# Reshaping a nanobody against a tail assembly chaperone

The target was a tail assembly chaperone, or possibly one domain of it, a kind of protein that helps bacteriophages build their tails. The site was a mostly helical surface, with a short loop alongside, that mixed hydrophobic and charged side chains.

Target sequence: MAAKNATPYVHIVEIEGVEKKINLKPFGSVPSGVIRRNRKNPEEGMWEIFEWGAVSEADLAVFDELPLTEVEDLFTAWQEAGQVTVGE

Starting nanobody: QVQLQESGGGLVQAGGSLRLSCAASGNTDLIFSMGWYRQAPGKEREFVAGIRLLTTRYADSVKGRFTISRDNAKNTVYLQMNSLKPEDTAVYYCAARELISVDYYWGQGTQVTVSS

Residues are numbered sequentially along each chain, without an antibody numbering scheme. All structures were computed, and so was every verdict on whether binding rose, fell or held steady.

Swaps were always in the nanobody's binding loops: CDR1 (positions 29 to 32 here), CDR2 (52 to 57) and CDR3 (97 to 103). Each variant was built on and compared with the reference, the best design so far. Its swaps were carried forward only if it became the new reference.

## L99M, I100T and V102P

Binding-wise, the L99M, I100T, V102P variant was predicted to be improved, and it became the reference. M99 kept leucine's place against target P42, G45, M46 and F75 but no longer reached I49. T100 still lay on target I35, and P102 on Q79, E80 and Q83.

Nearby, binder R97 gained contact with target T76, and binder E98 a backbone hydrogen bond to Q79. Proline may have steadied CDR3, though no swap could be credited alone.

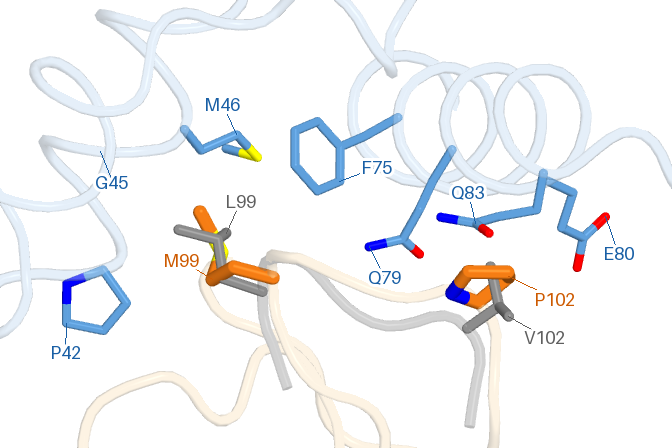
L99M and V102P beside target P42, M46, F75, Q79 and Q83, with old side chains gray, new ones orange and target residues blue. Here and below, any dashes link polar atoms that lie close in one sampled model; the description keeps to bonds found in a majority of the models.

## D29N and L53F

The modelled grip of the D29N, L53F variant loosened sharply. Neutral N29 gave up aspartate's salt bridge to target K40. F53 spread onto target E43, while binder L54 and M99 both lost M46, suggesting that the ring crowded its neighbours off this hydrophobic spot.

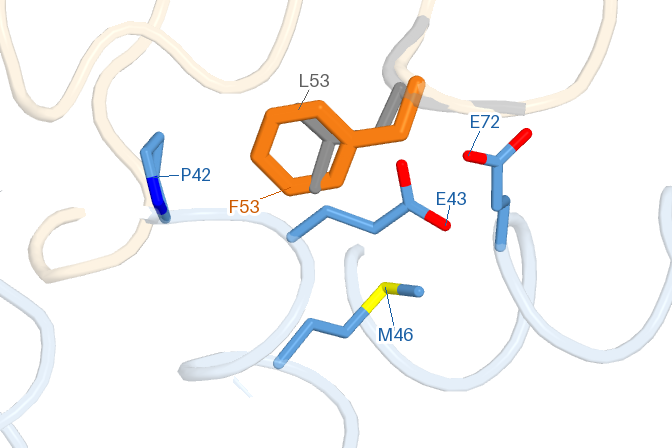
L53F with target P42, E43, M46 and E72.

## L30N and R57K

Once the binder took on L30N and R57K, its predicted engagement was enhanced, making this the new reference. K57 formed a salt bridge with target D73, which arginine had only grazed in the previous reference. N30 made no lasting contact, whereas leucine had rested on target I35 and R39. The better charge pairing may have outweighed that loss.

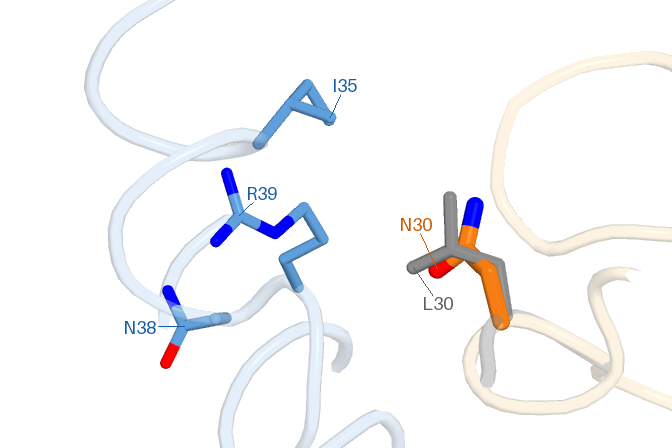
L30N near target I35, N38 and R39.

## R97Q and M99S

With R97Q and M99S made, recognition of the target was expected to deteriorate greatly. The variant could not be placed reliably, so its contacts were unknown. Glutamine lacked the charge that had paired R97 with target E80, and serine was probably too small and polar to replace M99 against P42, M46 and F75.

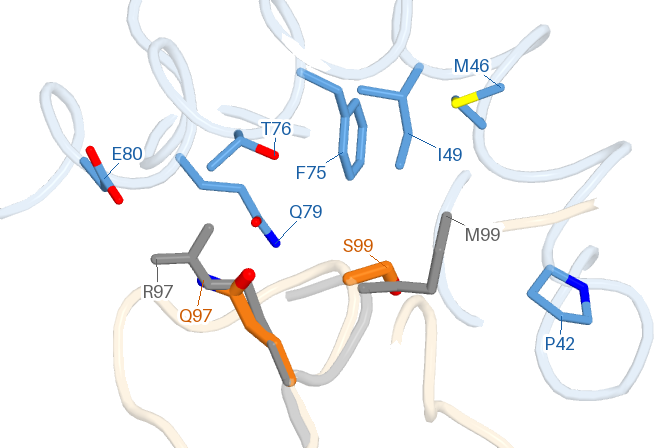
M99S and R97Q laid onto the earlier design's pose, near target P42, M46, F75 and E80.

## E98Y and S101G

In binding terms, the E98Y, S101G variant was predicted to be improved, and it took over as the reference. Position 98 kept its backbone hydrogen bond to target Q79, and position 101 still only brushed that residue. Over in CDR1, N30 settled against target R39 with a backbone-to-backbone hydrogen bond.

The local contacts did not explain the gain. Removing a negative charge facing a partly acidic site may have helped, as may glycine's flexibility.

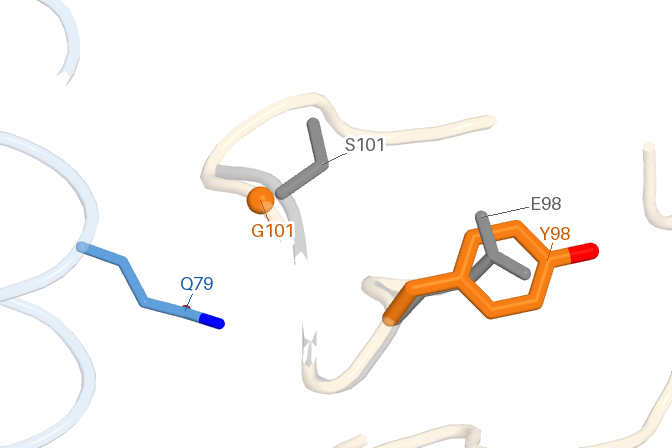
E98Y and S101G beside target Q79.

## R52L, K57G and R97K

The grip of the R52L, K57G, R97K variant was predicted to slacken drastically, and no dependable pose emerged. In the reference, R52 had formed salt bridges with target E72 and D73, and K57 with D73. Leucine and glycine could do neither job. K97 stayed positive but might not have reproduced arginine's network with target T76, Q79 and E80.

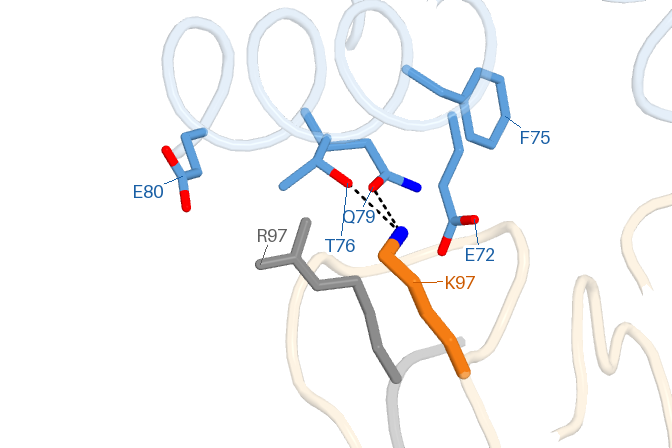
R97K with target T76, Q79 and E80.

## K57R, M99L and T100I

When the binder took on K57R, M99L and T100I, its computed engagement was severely impaired. All were returns to starting residues. R57 lost the salt bridge to target D73, L99 traded P42 for G45 and I49, and I100 added F27 and a backbone hydrogen bond to Q79. The extra hydrophobic contact apparently could not offset the losses.

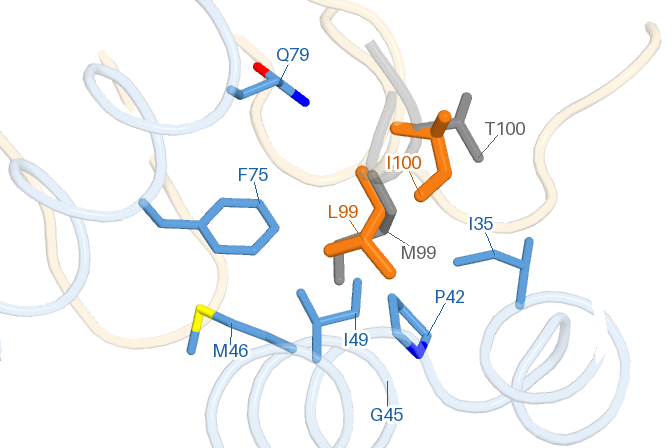
M99L and T100I among target I35, P42, M46, I49 and F75.

## L54R, M99F and P102Y

After L54R, M99F and P102Y, predicted recognition deteriorated steeply. R54 gained a salt bridge to target E43 but abandoned leucine's packing on M46, W47 and E72, probably a poor trade in so hydrophobic a spot. F99 kept methionine's partners and added target I49, while Y102 shifted from Q79 and E80 toward G82.

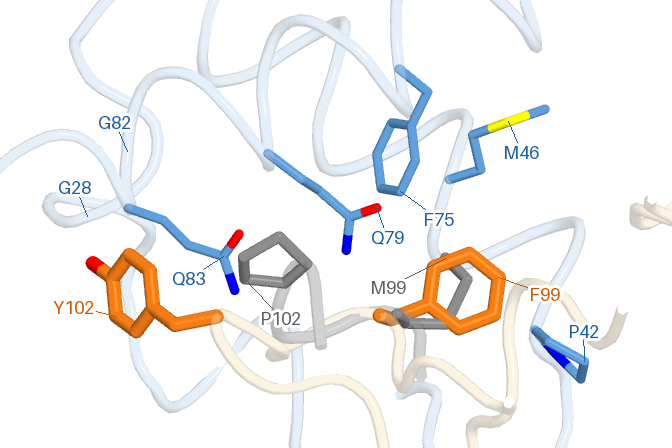
M99F and P102Y with target M46, F75, Q79, G82 and Q83.

## L53K and M99V

Binding-wise, the L53K, M99V variant was predicted to be badly impaired. Its position on the target was uncertain. Both original side chains had covered target P42 and M46, and a charged lysine and a short, branched valine were plausibly ill suited to that task.

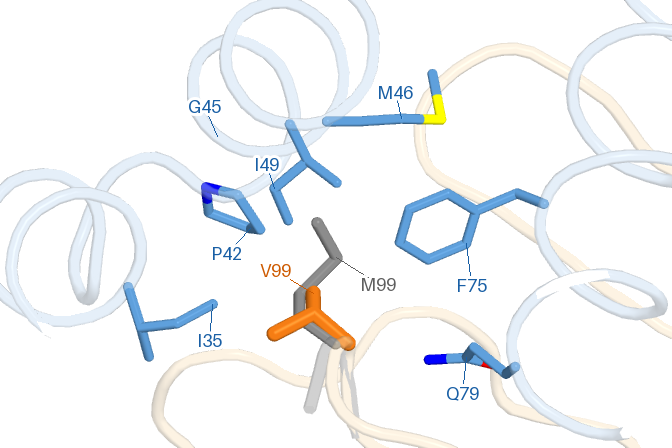
M99V laid onto the earlier design's pose, near target P42, M46 and F75.

## D29P, F32L and P102L

The computed grip of the D29P, F32L, P102L variant loosened greatly. P29 touched target R39 but forfeited the K40 salt bridge. L32 held target F75 without reaching E72, and L102 let go of Q79. Binder R97 also lost its hydrogen bond to the T76 backbone, so the damage could have come from either CDR1 or CDR3.

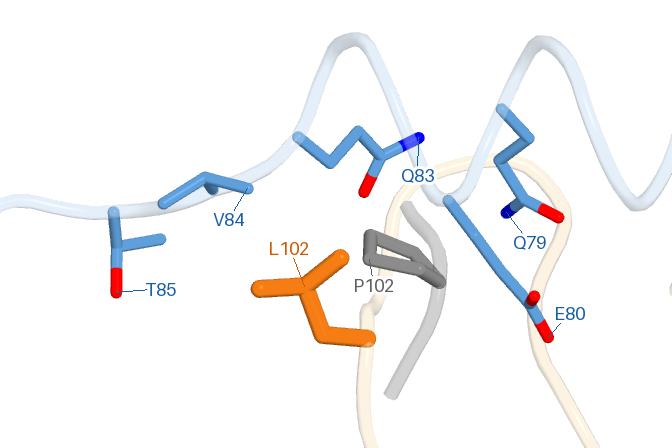
P102L beside target Q79, E80 and Q83.

## F32Y, L54S and D103N

With F32Y, L54S and D103N in the binder, engagement was expected to be impaired. Y32 replaced packing on target E72 with hydrogen bonds to its backbone and to T76. S54 kept a backbone bond to E72 but shed all of leucine's packing, including on target M46, W47 and L68, which seemed the likeliest cost. Position 103 remained at the fringe, near target Q83.

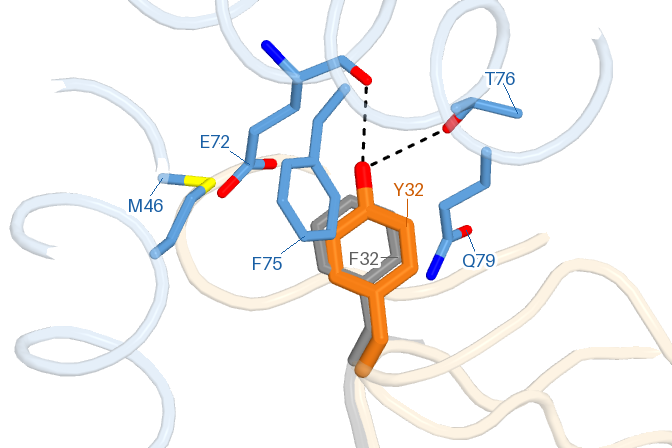
F32Y with target E72, F75 and T76.

## F32I, R52L and G101S

Once F32I, R52L and G101S were made, modelled recognition fell off sharply. L52 still touched target E72 but could not keep the salt bridges to E72 and D73 or the hydrogen bond to T69. I32 and binder L54 lost their packing on E72, and binder L53 its backbone bond there. S101 gained a backbone bond to target Q79, seemingly little recompense for the disrupted CDR2.

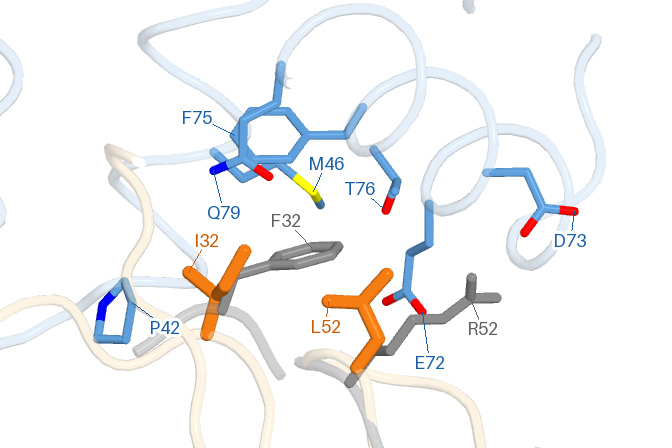
F32I and R52L near target E72, D73 and F75.

## N30D, L53Y and T100G

As for binding, the N30D, L53Y, T100G variant was predicted to be heavily impaired. D30 preserved asparagine's contacts with target R39, while G100 gave up firm contact with I35. Y53 extended to target E43, and binder L54 and M99 lost M46. That echoed the L53F variant and again suggested crowding.

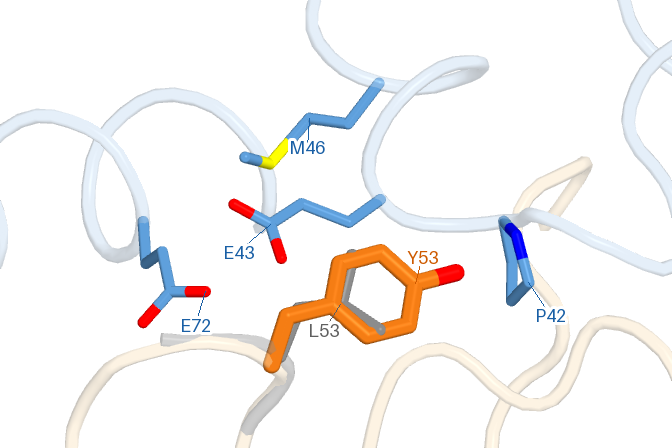
L53Y with target P42, E43, M46 and E72.

## N30L and T100I

The grip of the N30L, T100I variant was predicted to weaken greatly. L30 still lay against target R39 but lacked the backbone hydrogen bond. I100 added target F27, while binder R97 lost its bond to T76 and binder P102 slipped off Q79. These more hydrophobic residues may have nudged both loops out of place.

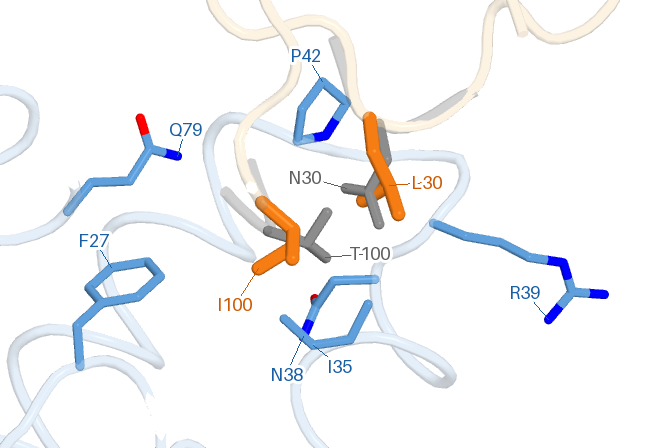
N30L and T100I near target F27, I35 and R39.

## L53V, Y98L and P102I

When the binder took on L53V, Y98L and P102I, its predicted engagement was much impaired. Shorter V53 lost target M46 and touched E43 instead, possibly leaving hydrophobic surface poorly covered. L98 kept the backbone bond to target Q79, and I102 exchanged Q83 for T85. A new salt bridge from binder D29 to target R39 did not rescue the variant.

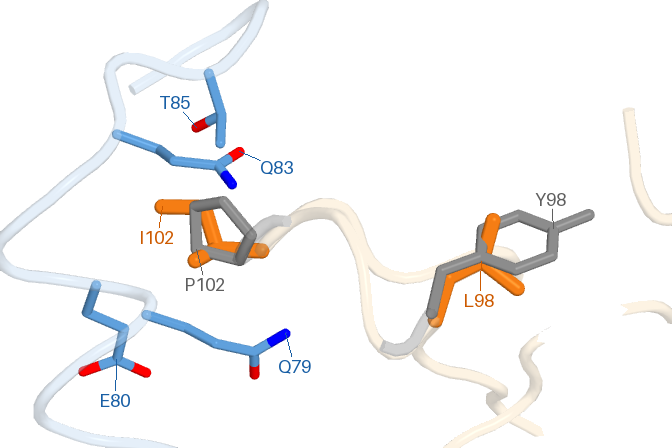
P102I and Y98L with target Q79, E80, Q83 and T85.

## T55D and G101R

Given T55D and G101R, recognition was expected to deteriorate. Threonine had packed on target L68 and T69 and hydrogen bonded to E72 through its side chain. D55 bonded to T69 instead and put a negative charge next to E72, a likely source of repulsion. R101 gained a backbone bond to target Q79, while binder R97 lost its packing on E80.

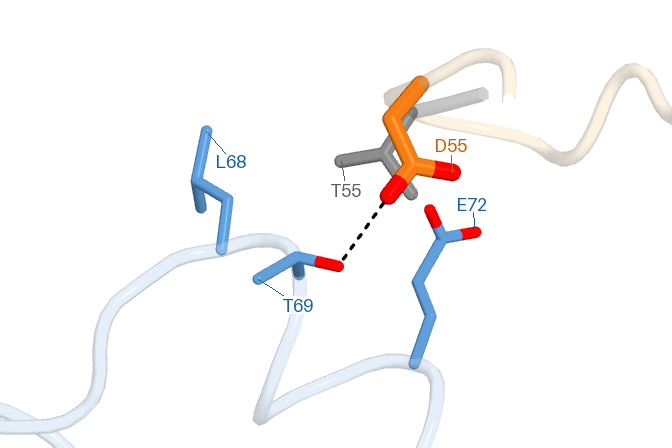
T55D beside target L68, T69 and E72.

## L53Y and M99W

Binding-wise, the L53Y, M99W variant was computed to be far weaker. Y53 again reached target E43. W99 left target M46 and F75, taking up I35, N38, G45 and I49. In CDR1, the salt bridge to target K40 and the backbone bond to R39 disappeared, perhaps because the bulky tryptophan intruded on that side.

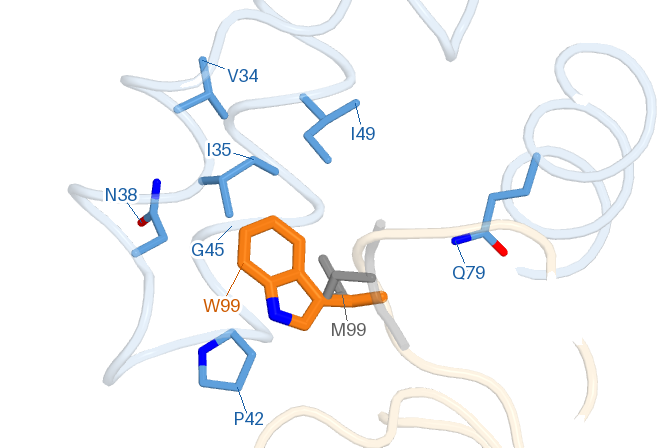
M99W among target I35, N38, P42, G45 and I49.

## D29E and F32L

The modelled grip of the D29E, F32L variant loosened. The longer E29 still touched target K40 but moved its salt bridge to R39. L32 again held target F75 and missed E72, suggesting that leucine could not span the gap as phenylalanine had.

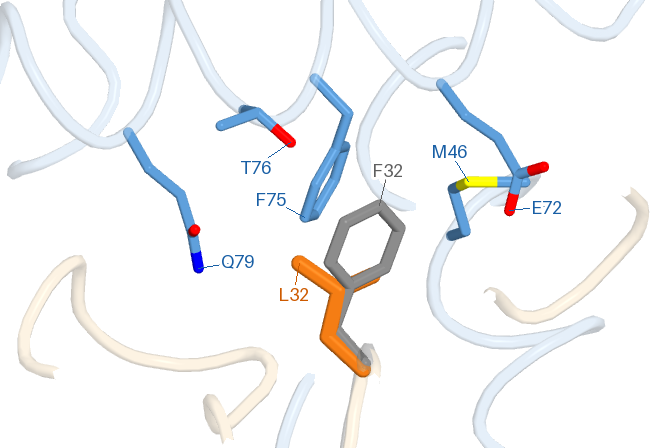
F32L with target E72 and F75.

## F32W and L53F

With F32W and L53F aboard, the binder's engagement was predicted to be severely impaired. W32 kept target E72 and F75 and added T76 and a hydrogen bond to Q79, while F53 spread onto E43. However, binder N30 and R52 lost their bonds to the backbones of target R39 and T69. The larger rings may have pushed neighbouring contacts apart.

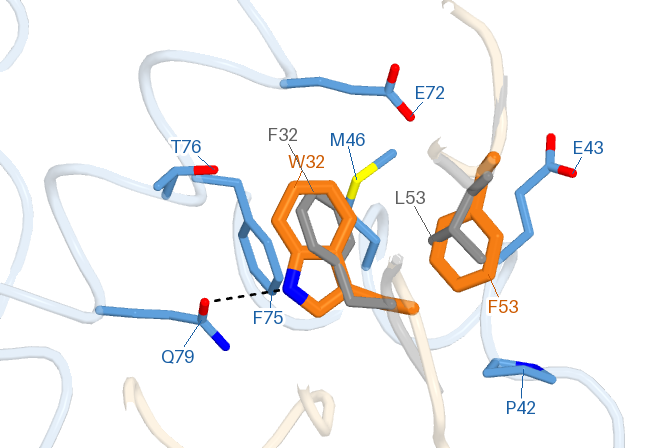
L53F and F32W near target P42, E43, M46, E72, F75 and Q79.

## What this target wants

The best design overall was the E98Y, S101G variant, which also carried L30N, R57K, L99M, I100T and V102P. It was predicted to bind far better than the starting nanobody, with a confidently modelled interface.

Final sequence: QVQLQESGGGLVQAGGSLRLSCAASGNTDNIFSMGWYRQAPGKEREFVAGIRLLTTKYADSVKGRFTISRDNAKNTVYLQMNSLKPEDTAVYYCAARYMTGPDYYWGQGTQVTVSS

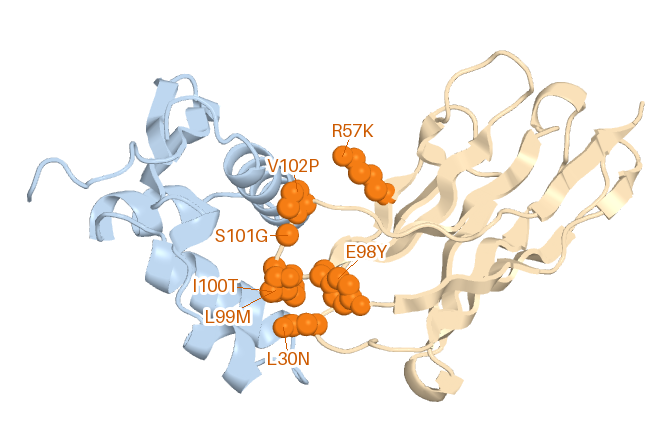
The whole final complex, with the target pale blue, the binder pale orange and side chains that differ from the start as orange spheres.

Every variant combined swaps, so preferences at single positions remain inferences. The predictions favored closely fitted hydrophobic side chains at the centre: binder L53, L54 and M99 around target M46, and binder F32 across E72 and F75. Every variant that replaced one of these fared worse, whether the newcomer was larger, smaller or charged.

Around that core, they favored complementary charges: binder R52 and K57 facing target E72 and D73, R97 facing E80, and D29 facing K40. Backbone hydrogen bonds tied CDR2 to target E72, with help from the T55 side chain, and CDR3 to Q79. At the edges, the favored binder residues were polar N30 and T100, together with Y98, G101 and P102.

The predictions argued against aromatic rings at binder position 53, an acid at 55, stripping the charge from 52 or 97, and isoleucine at 100. Extra contacts were of little use when they came at the expense of the packing on target M46 or the polar bonds around it.